The target is an archaeal transcription elongation factor: MGRRRKKIIKLPKKRVPTVFLCPSCGKEAIKVEIDRKSNTATVKCGSCGLTREVKIKSIYGEVDAYCMFIDSYYVSSEAPADESGEREG

The starting antibody Fv, with each chain numbered sequentially: VH: QVQLVESGPEMRKPGESLKISCKTSGYDFALNYIAWVRQLPGKGLQWMGIISAFSGAKRYHPSVQGHVTMSTDSSLTTAYLQWSSLKASDTGIYYCARRAFFGPERFGFGSWGQGTLVTVSS VL: DIQLTQSPDSLAVSLGERATINCKSSQSLLLSRSGRNRLAWYQHKSGQPPKLLFFWASHRASGVSDRFSGSGSGTDFTLTIDNLQAEDVALYYCQHNLRGLWNFGQGTKLEIK

The two are predicted to dock like this:
Amino acid sequence: MGRRRKKIIKLPKKRVPTVFLCPSCGKEAIKVEIDRKSNTATVKCGSCGLTREVKIKSIYGEVDAYCMFIDSYYVSSEAPADESGEREG
Amino acid sequence: QVQLVESGPEMRKPGESLKISCKTSGYDFALNYIAWVRQLPGKGLQWMGIISAFSGAKRYHPSVQGHVTMSTDSSLTTAYLQWSSLKASDTGIYYCARRAFFGPERFGFGSWGQGTLVTVSS
Amino acid sequence: DIQLTQSPDSLAVSLGERATINCKSSQSLLLSRSGRNRLAWYQHKSGQPPKLLFFWASHRASGVSDRFSGSGSGTDFTLTIDNLQAEDVALYYCQHNLRGLWNFGQGTKLEIK
Repeated sequence: MGRRRKKIIKLPKKRVPTVFLCPSCGKEAIKVEIDRKSNTATVKCGSCGLTREVKIKSIYGEVDAYCMFIDSYYVSSEAPADESGEREG
Repeated sequence: QVQLVESGPEMRKPGESLKISCKTSGYDFALNYIAWVRQLPGKGLQWMGIISAFSGAKRYHPSVQGHVTMSTDSSLTTAYLQWSSLKASDTGIYYCARRAFFGPERFGFGSWGQGTLVTVSS
Repeated sequence: DIQLTQSPDSLAVSLGERATINCKSSQSLLLSRSGRNRLAWYQHKSGQPPKLLFFWASHRASGVSDRFSGSGSGTDFTLTIDNLQAEDVALYYCQHNLRGLWNFGQGTKLEIK
């Protein structure tokens, strides 16, 4: 009779968001990639192709970079001219 | 959960200054936009502007641009609306409202203060 | 500038019946890339702050009765209240959230007949 090893089941860890809501297309397809060497973040929508680069502080995570991008997108008096035909607030 | 508590009623004369407040709780202050919405006598709701608690970036409705100033104080978790010179036509109820940073609920104002009555008369 | 015009300005409806409130936008609120309409609905009862009912025209906010429904797209939108109850007496507003603005319609007063 062989021994059966007891399987250890780990509970899922709480996760920070890996994708975010796109302000242009409304799908949850924004990814943020941080470059610590240049203190910049690239914000890209995998669904509609929206791409932006934002400057960040060294302590910023992906959520902080997304918030910086969203502020420039929504609260700006003018949407960038290279967005797909419709301006959003 | 999320609460917005506005400062109490104010009475002023035309030309006086005023600063009203909106204290927030139950959420990370930086992860909010605070909008200001007023209701003048006999009128409907009028959006006045919105401010990011994260960056301080602001947008005013054109009809109040230059007449009011929005601001925040992160150490007090408080948003402000202020006039340097009130008019009698500023008499009304002033609401603060929260717009979320995340999720589909960000496409509306999901939490509101109870309103501040401002009366401006000679 | 985007104008929102509600109709009617005021209506009275019997208890248990259906109330219908319309909102017309001077420009389309439909974002073609998302398929979403940038329109919200609010209820404002006397002595209370406004309450969000719908965003994206038809997406129900938390805590809103299923007697309420939002519909429409582009420039024409409707708020419907089925089985009207006394607690539904309020002012109702549509609001767009396009181009960084958050403007309301003029409001519709709902009363019990």

Every structure and binding outcome here is computed rather than measured.

## Round 1

For the binder carrying heavy F101H and R106M, predicted association with the target is favored over the starting design. In CDR-H3, Phe101 only rests against target Cys67, whereas histidine keeps that contact, reaches Ile70 and hydrogen-bonds to Asp71. Heavy Met106 gives up arginine's hydrogen bond to target Tyr74 but still covers Leu21 and Ile70. A polar ring beside an acid and an uncharged chain on a greasy patch are both plausible benefits. Both mutations are carried forward.

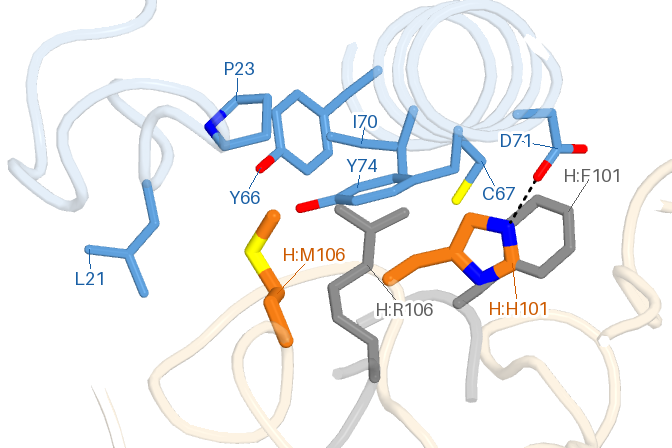
Heavy R106M and F101H, old side chains in gray and new in orange, with target residues including Leu21, Ile70 and Asp71 in blue. These views use one predicted model apiece and draw its polar contacts as dashes; the text counts only contacts that most of the models share.

## Round 2

The binding prediction for heavy A30T and R99M with light S34G is a gain. Heavy Met99 lies against target Tyr74 as arginine did, perhaps with less cost for burying a charge. Heavy position 30 makes no lasting contact either way, and light Gly34 largely withdraws from target Cys25. As the pose adjusts, heavy Tyr33 meets target Tyr74 and Val75, and the heavy Met106 backbone bonds to that tyrosine. All three mutations are kept, their shares unresolved.

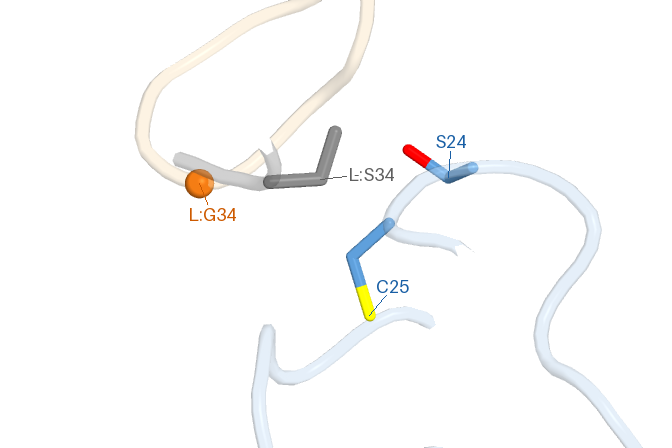
Light S34G beside target Ser24 and Cys25.

## Round 3

With heavy F54M and F107Y in place, the binder is predicted to fall far short of the best design so far. Met54 in CDR-H2 retains phenylalanine's target partners, Tyr60, Asp64, Cys67 and Met68, though a flexible chain may fit them less snugly than a ring. Heavy Tyr107 loses target Pro23 and only grazes Leu21, suggesting that its hydroxyl suits this nonpolar spot poorly. Neither mutation is kept.

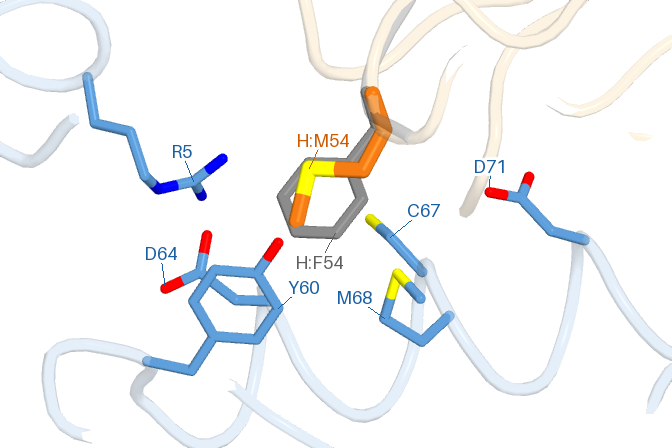
Heavy F54M near target Tyr60, Asp64, Cys67 and Met68, with the old binder overlaid on the new pose.

## Round 4

For heavy R59I with light L31S, modelled association is on par with the best design so far. Heavy position 59 trades target Ser77 for Tyr74 and Glu78. Light Ser31 bonds to the target Ser24 backbone, where leucine was hardly engaged. Meanwhile heavy Tyr33 loses its bond to the target Ile70 backbone and its contact with Val75. Gains and losses may cancel, and the pair is not adopted.

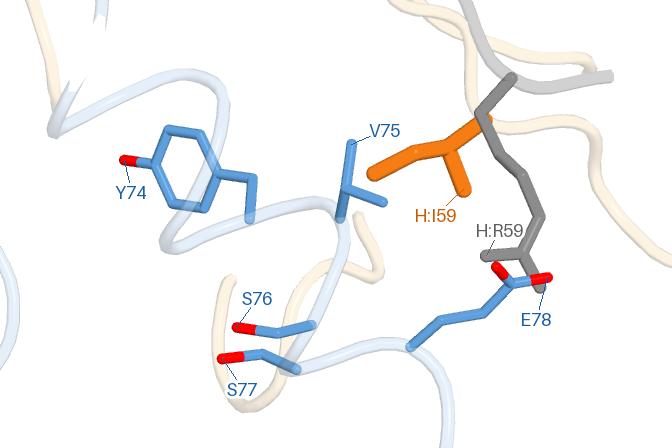
Heavy R59I along target Tyr74 to Glu78.

## Round 5

The computed result for heavy F54W with light L98P and G100L is a loss. Heavy Trp54 covers the same target residues as phenylalanine, so its bulk finds no new partner. In CDR-L3, Pro98 and Leu100 merely brush the region around target Tyr74, while heavy Phe107 comes away from target Leu21. Adding proline and removing glycine could strain the light loop, but the contacts single out no cause.

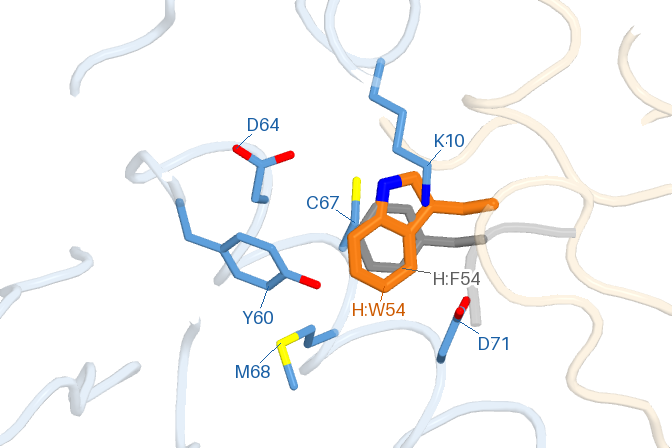
Heavy F54W among target Tyr60, Asp64, Cys67 and Met68.

## Round 6

With heavy L31R and light G34D, the binder is expected to underperform the best design so far. Heavy Leu31 scarcely reaches target Cys67, while arginine lies against Val63 and Cys67 and forms a salt bridge with Asp64. Light Asp34 settles against target Cys25. However, the pose moves, and heavy Met106 and light Arg36 lose hydrogen bonds to the target. The new contacts may not repay the cost of stripping water from charged groups.

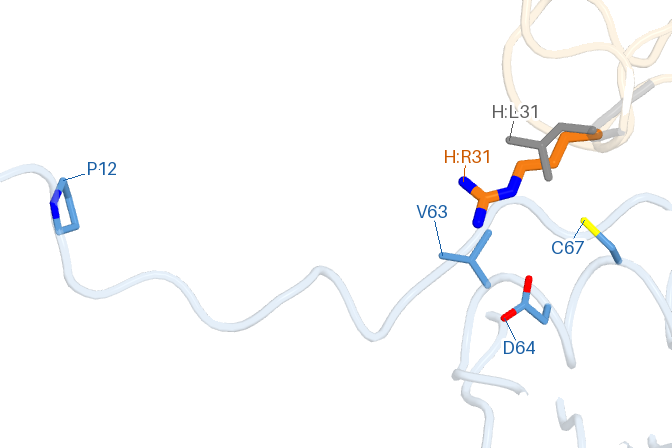
Heavy L31R beside target Val63, Asp64 and Cys67.

## Round 7

For the binder carrying heavy F54W, M99L and F107G, predicted association is disfavored relative to the best design so far. Heavy Trp54 exchanges target Tyr60 and Met68 for Ile9, and heavy Leu99 stays on target Tyr74. Glycine at heavy 107 removes the ring that covers target Leu21 and Pro23. Light Trp56 picks up that leucine, but lost hydrophobic packing remains a likely explanation.

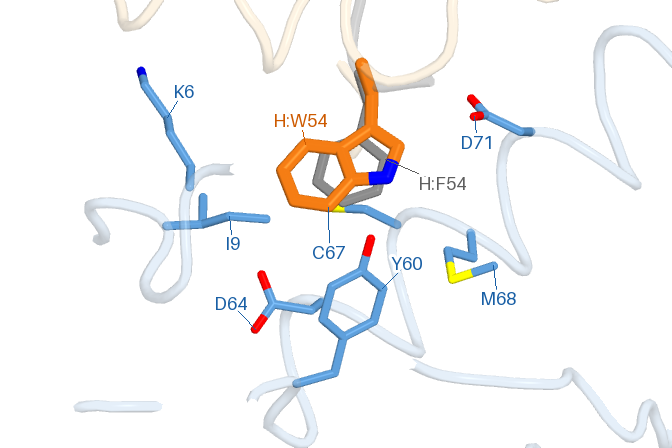
Heavy F54W with target Ile9, Tyr60, Asp64, Cys67 and Met68.

## Round 8

The binding prediction for heavy F54M and M99I is a large loss. Heavy Met54 now holds target Cys67 and Met68 but lets go of Tyr60 and Asp64. Heavy Ile99 loses target Tyr74, possibly because a short chain branched near the backbone lacks methionine's reach. Both changes thin the packing along the target helix, and either could be responsible.

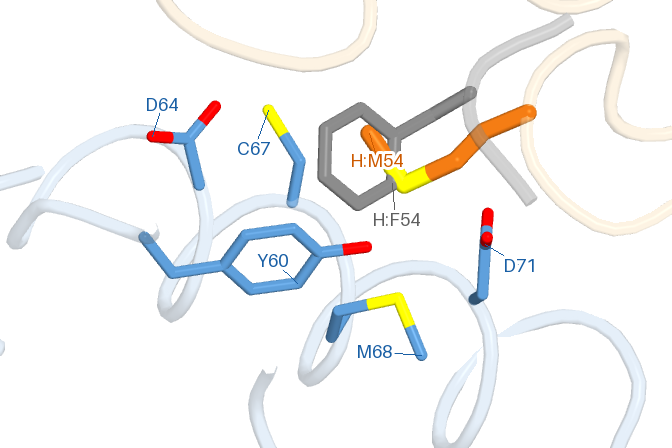
Heavy F54M facing target Tyr60, Asp64, Cys67 and Met68.

## Round 9

With heavy F54I and S55D in place, the modelled binder does far worse than the best design so far. It adopts a different pose in which neither new residue holds the target, forfeiting both the phenylalanine packing and serine's hydrogen bond to target Asp71. Aspartate would put a negative charge next to that acid, so repulsion may compound the loss of the ring.

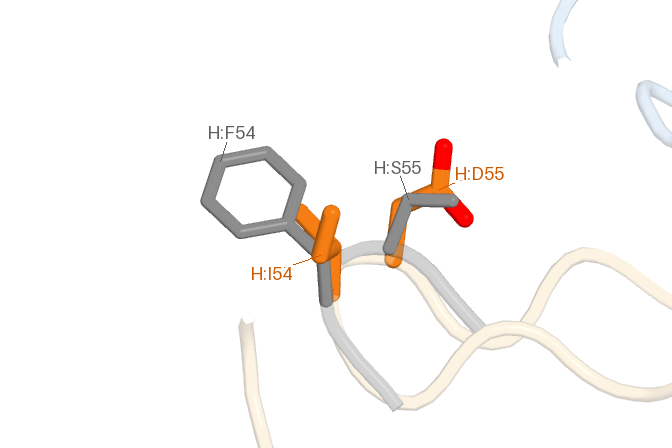
Heavy F54I and S55D, with the old binder overlaid on the new pose and no target residue near enough to draw.

## Round 10

For heavy H101N and F102A, computed association is strongly disfavored relative to the best design so far. Heavy Asn101 only skims target Tyr66 and Cys67 and, although polar, does not reproduce histidine's bond to Asp71. Heavy Ala102 vacates the surface formed by target Phe20, Val63, Tyr66 and Cys67. These smaller side chains appear to cost CDR-H3 a polar anchor and a hydrophobic one together.

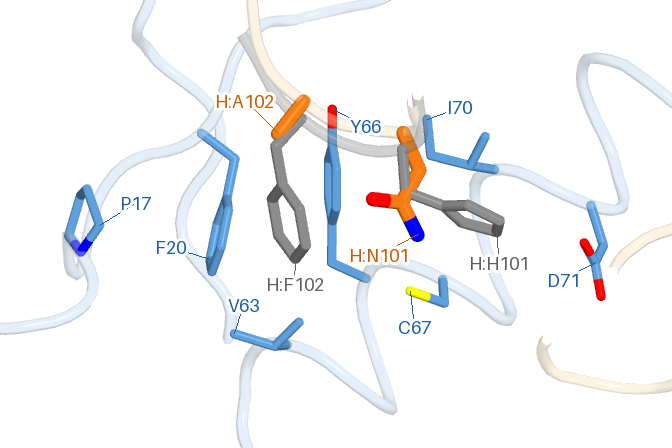
Heavy H101N and F102A with target Phe20, Val63, Tyr66, Cys67 and Asp71.

## Round 11

The prediction for heavy S52L with light R99L is a large loss in binding. No reliable pose emerges, so the new contacts cannot be read. Beforehand, heavy Ser52 hydrogen-bonds to target Asp71, while light Arg99 sits loosely near target Ser76, Ser77 and Ala79. Leucine cannot replace serine's hydroxyl, which makes the heavy mutation the likelier cause, though it is not tested alone.

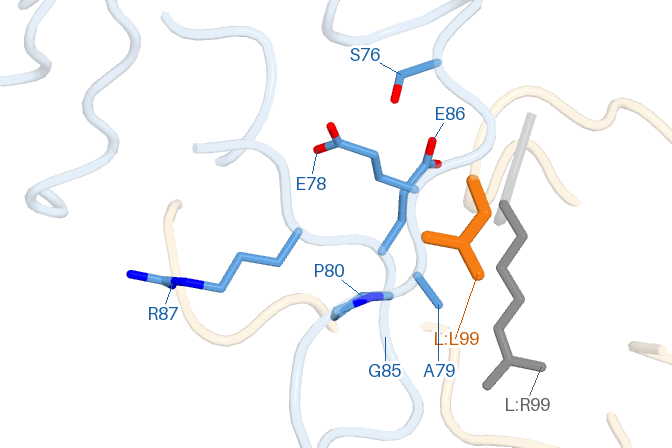
Light R99L near target Ser76, Glu78 and Ala79, with the variant overlaid on the earlier pose.

## Round 12

With heavy H101L and light R36Y and W102I, the binder is predicted to trail the best design so far by a wide margin. Heavy Leu101 preserves packing against target Cys67 and Ile70 but cannot bond to Asp71. Light Tyr36 rests on target Gly26 in place of arginine's bonds to the Ser24 and Cys25 backbone, and light Ile102 loses tryptophan's contact with target Tyr74. Packing alone may be insufficient at heavy 101, although the light mutations confound that reading.

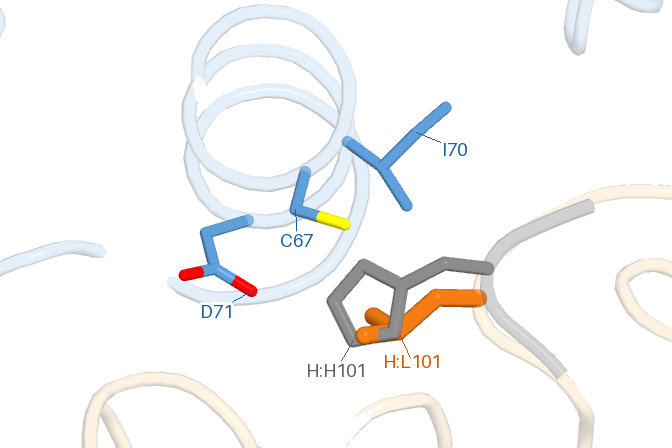
Heavy H101L against target Cys67, Ile70 and Asp71.

## Round 13

For the binder carrying light S28N and W56L, expected association is about level with the best design so far. Light position 28 stays out of contact, and Leu56 in CDR-L2 gives up tryptophan's contact with target Gly26. In the adjusted pose, light Arg38 bonds to the backbone of target Pro23 and Ser24. The tryptophan contact seems either minor or compensated. Neither mutation is retained.

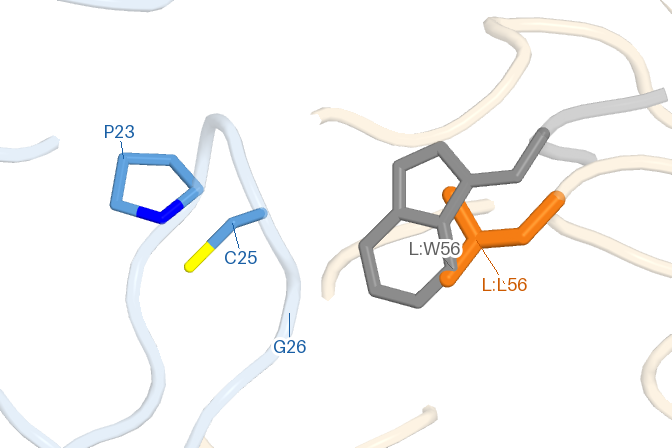
Light W56L near target Pro23, Cys25 and Gly26.

## Round 14

The binding prediction for light G34K and N97Q is essentially no change. Light Lys34 only grazes target Cys25, Lys27 and Ser47, and light Gln97 drops a marginal contact with target Tyr74. Light Arg36 loses its bonds to the target Ser24 and Cys25 backbone while light Arg38 gains one to target Pro23, suggesting that this edge tolerates rearrangement. The best design so far stands.

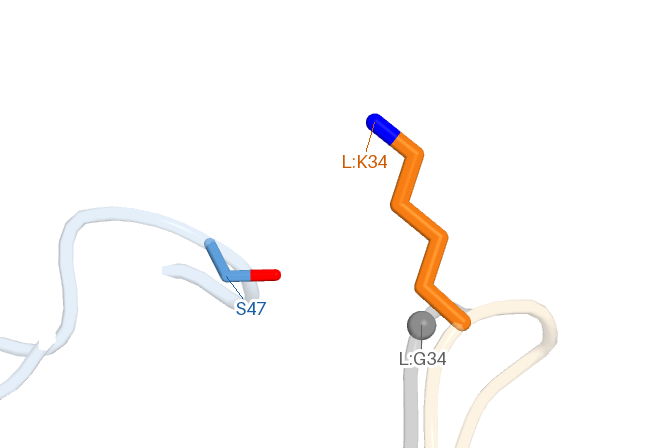
Light G34K near target Ser47, with the old binder overlaid on the new pose.

## Round 15

With heavy H101P and light W102L in place, the binder is computed to perform far below the best design so far. Heavy Pro101 contacts target Ile70 and bonds through its backbone to Tyr66, but the Asp71 bond is gone. Light Leu102 and heavy Tyr33 both lose target Tyr74. As in round 12, the histidine and tryptophan disappear together, so their importance cannot be separated.

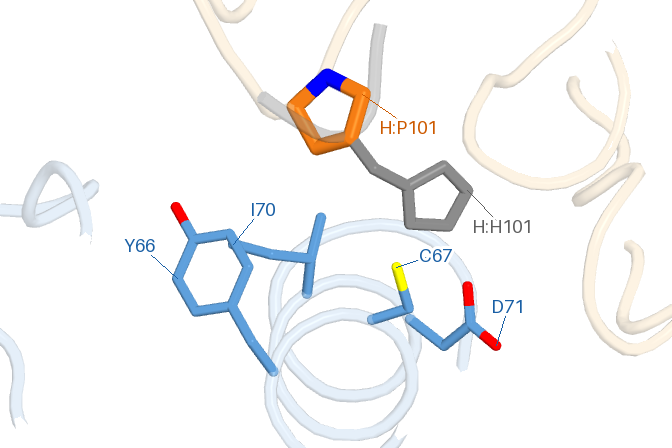
Heavy H101P beside target Tyr66, Cys67, Ile70 and Asp71.

## Round 16

For heavy D28Y and S55Y with light R38H, predicted association is weaker than for the best design so far. Heavy Tyr55 abandons serine's bond to target Asp71, instead bonding to Asp64 and covering Tyr60, Cys67 and Met68. It appears to crowd out heavy Phe54, which loses most of its packing. Light His38 moves from target Tyr73 to Ser24, and heavy position 28 remains unengaged.

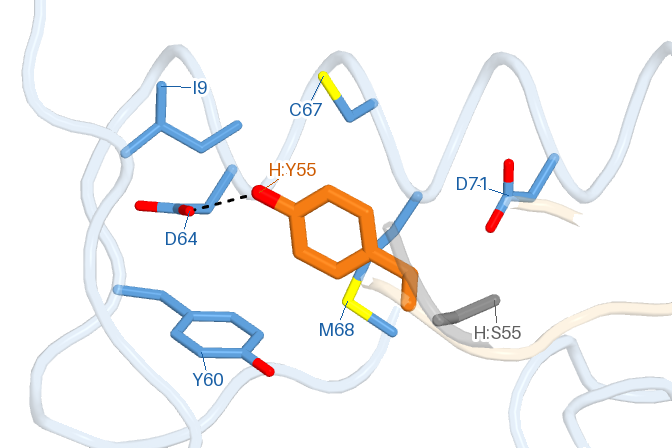
Heavy S55Y with target Tyr60, Asp64, Cys67, Met68 and Asp71.

## Round 17

The computed result for heavy A57I and light L31D is a gain in binding. Heavy Ala57 hardly reaches target Val75, whereas the larger isoleucine fits against both Val75 and Asp71. Light Asp31 replaces a nearly idle leucine and hydrogen-bonds to target Ser24 and Tyr73, whose hydroxyls would suit a carboxylate. These additions apparently outweigh losses such as heavy Phe107 leaving target Pro23. Both mutations are carried forward, with neither isolated as the cause.

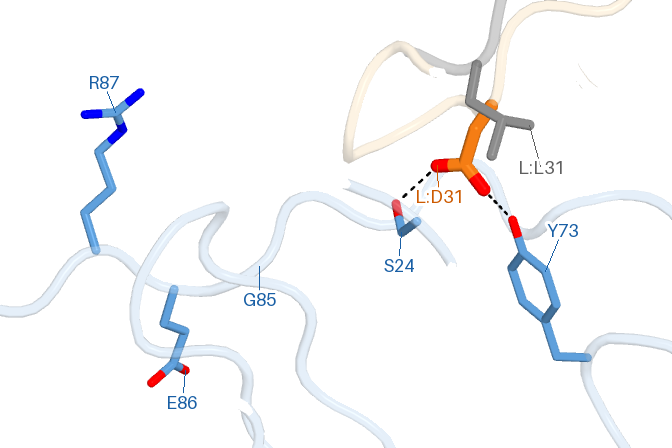
Light L31D with target Ser24, Tyr73 and Glu86.

## Round 18

With heavy Y33W and F54D, the binder is predicted to do far worse than the best design so far, and its placement is too uncertain to assign contacts. Heavy Tyr33 ordinarily hydrogen-bonds to target Ile70 and Asp71 and lies against Tyr74 and Val75; tryptophan is bulkier and lacks its hydroxyl. Heavy Asp54 replaces a well-packed ring with an acid near target Asp64. Either could disrupt the interface.

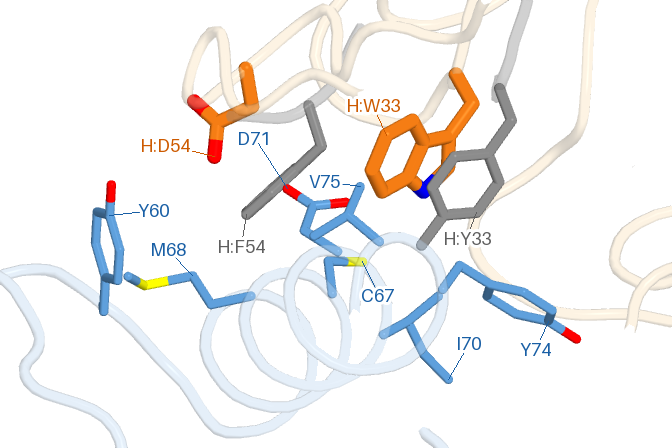
Heavy Y33W and F54D with target Tyr60, Met68, Ile70, Asp71 and Tyr74.

## What the predictions favor

The best design comes from round 17 and carries heavy A30T, A57I, R99M, F101H and R106M with light L31D and S34G. It is predicted to bind far better than the start, with a confidently modelled interface.

Its sequence: VH: QVQLVESGPEMRKPGESLKISCKTSGYDFTLNYIAWVRQLPGKGLQWMGIISAFSGIKRYHPSVQGHVTMSTDSSLTTAYLQWSSLKASDTGIYYCARMAHFGPEMFGFGSWGQGTLVTVSS VL: DIQLTQSPDSLAVSLGERATINCKSSQSLLDSRGGRNRLAWYQHKSGQPPKLLFFWASHRASGVSDRFSGSGSGTDFTLTIDNLQAEDVALYYCQHNLRGLWNFGQGTKLEIK

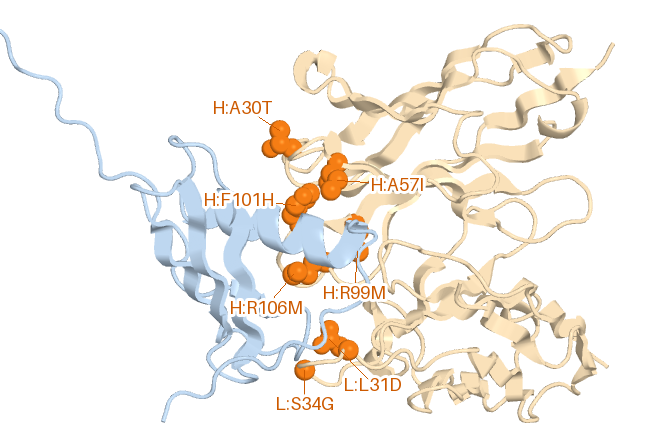
The whole final complex, target in pale blue and binder in pale orange, with side chains that differ from the start as orange spheres.

The predictions favor surrounding target Asp71 with hydrogen-bonding side chains: heavy Tyr33, Ser52, Ser55 and His101. Around them, they favor hydrophobic cover for the helix. Heavy Phe54 and Phe102 flank target Cys67, heavy Ile57 meets target Val75, and heavy Met99 and light Trp102 hold target Tyr74. Heavy Met106 and Phe107 extend that cover to target Leu21, while light Asp31 supplies a polar link between target Ser24 and Tyr73.

Light positions 28, 56 and 97 look more tolerant. Changes to avoid are those that remove a bond to target Asp71, add bulk or acid at the heavy serines, replace heavy Phe54, or strip the other rings from the helix. Because every mutation arrives with others, these preferences are inferred from combinations, and the most consistent is to keep heavy Phe54 and the polar contacts to target Asp71 intact.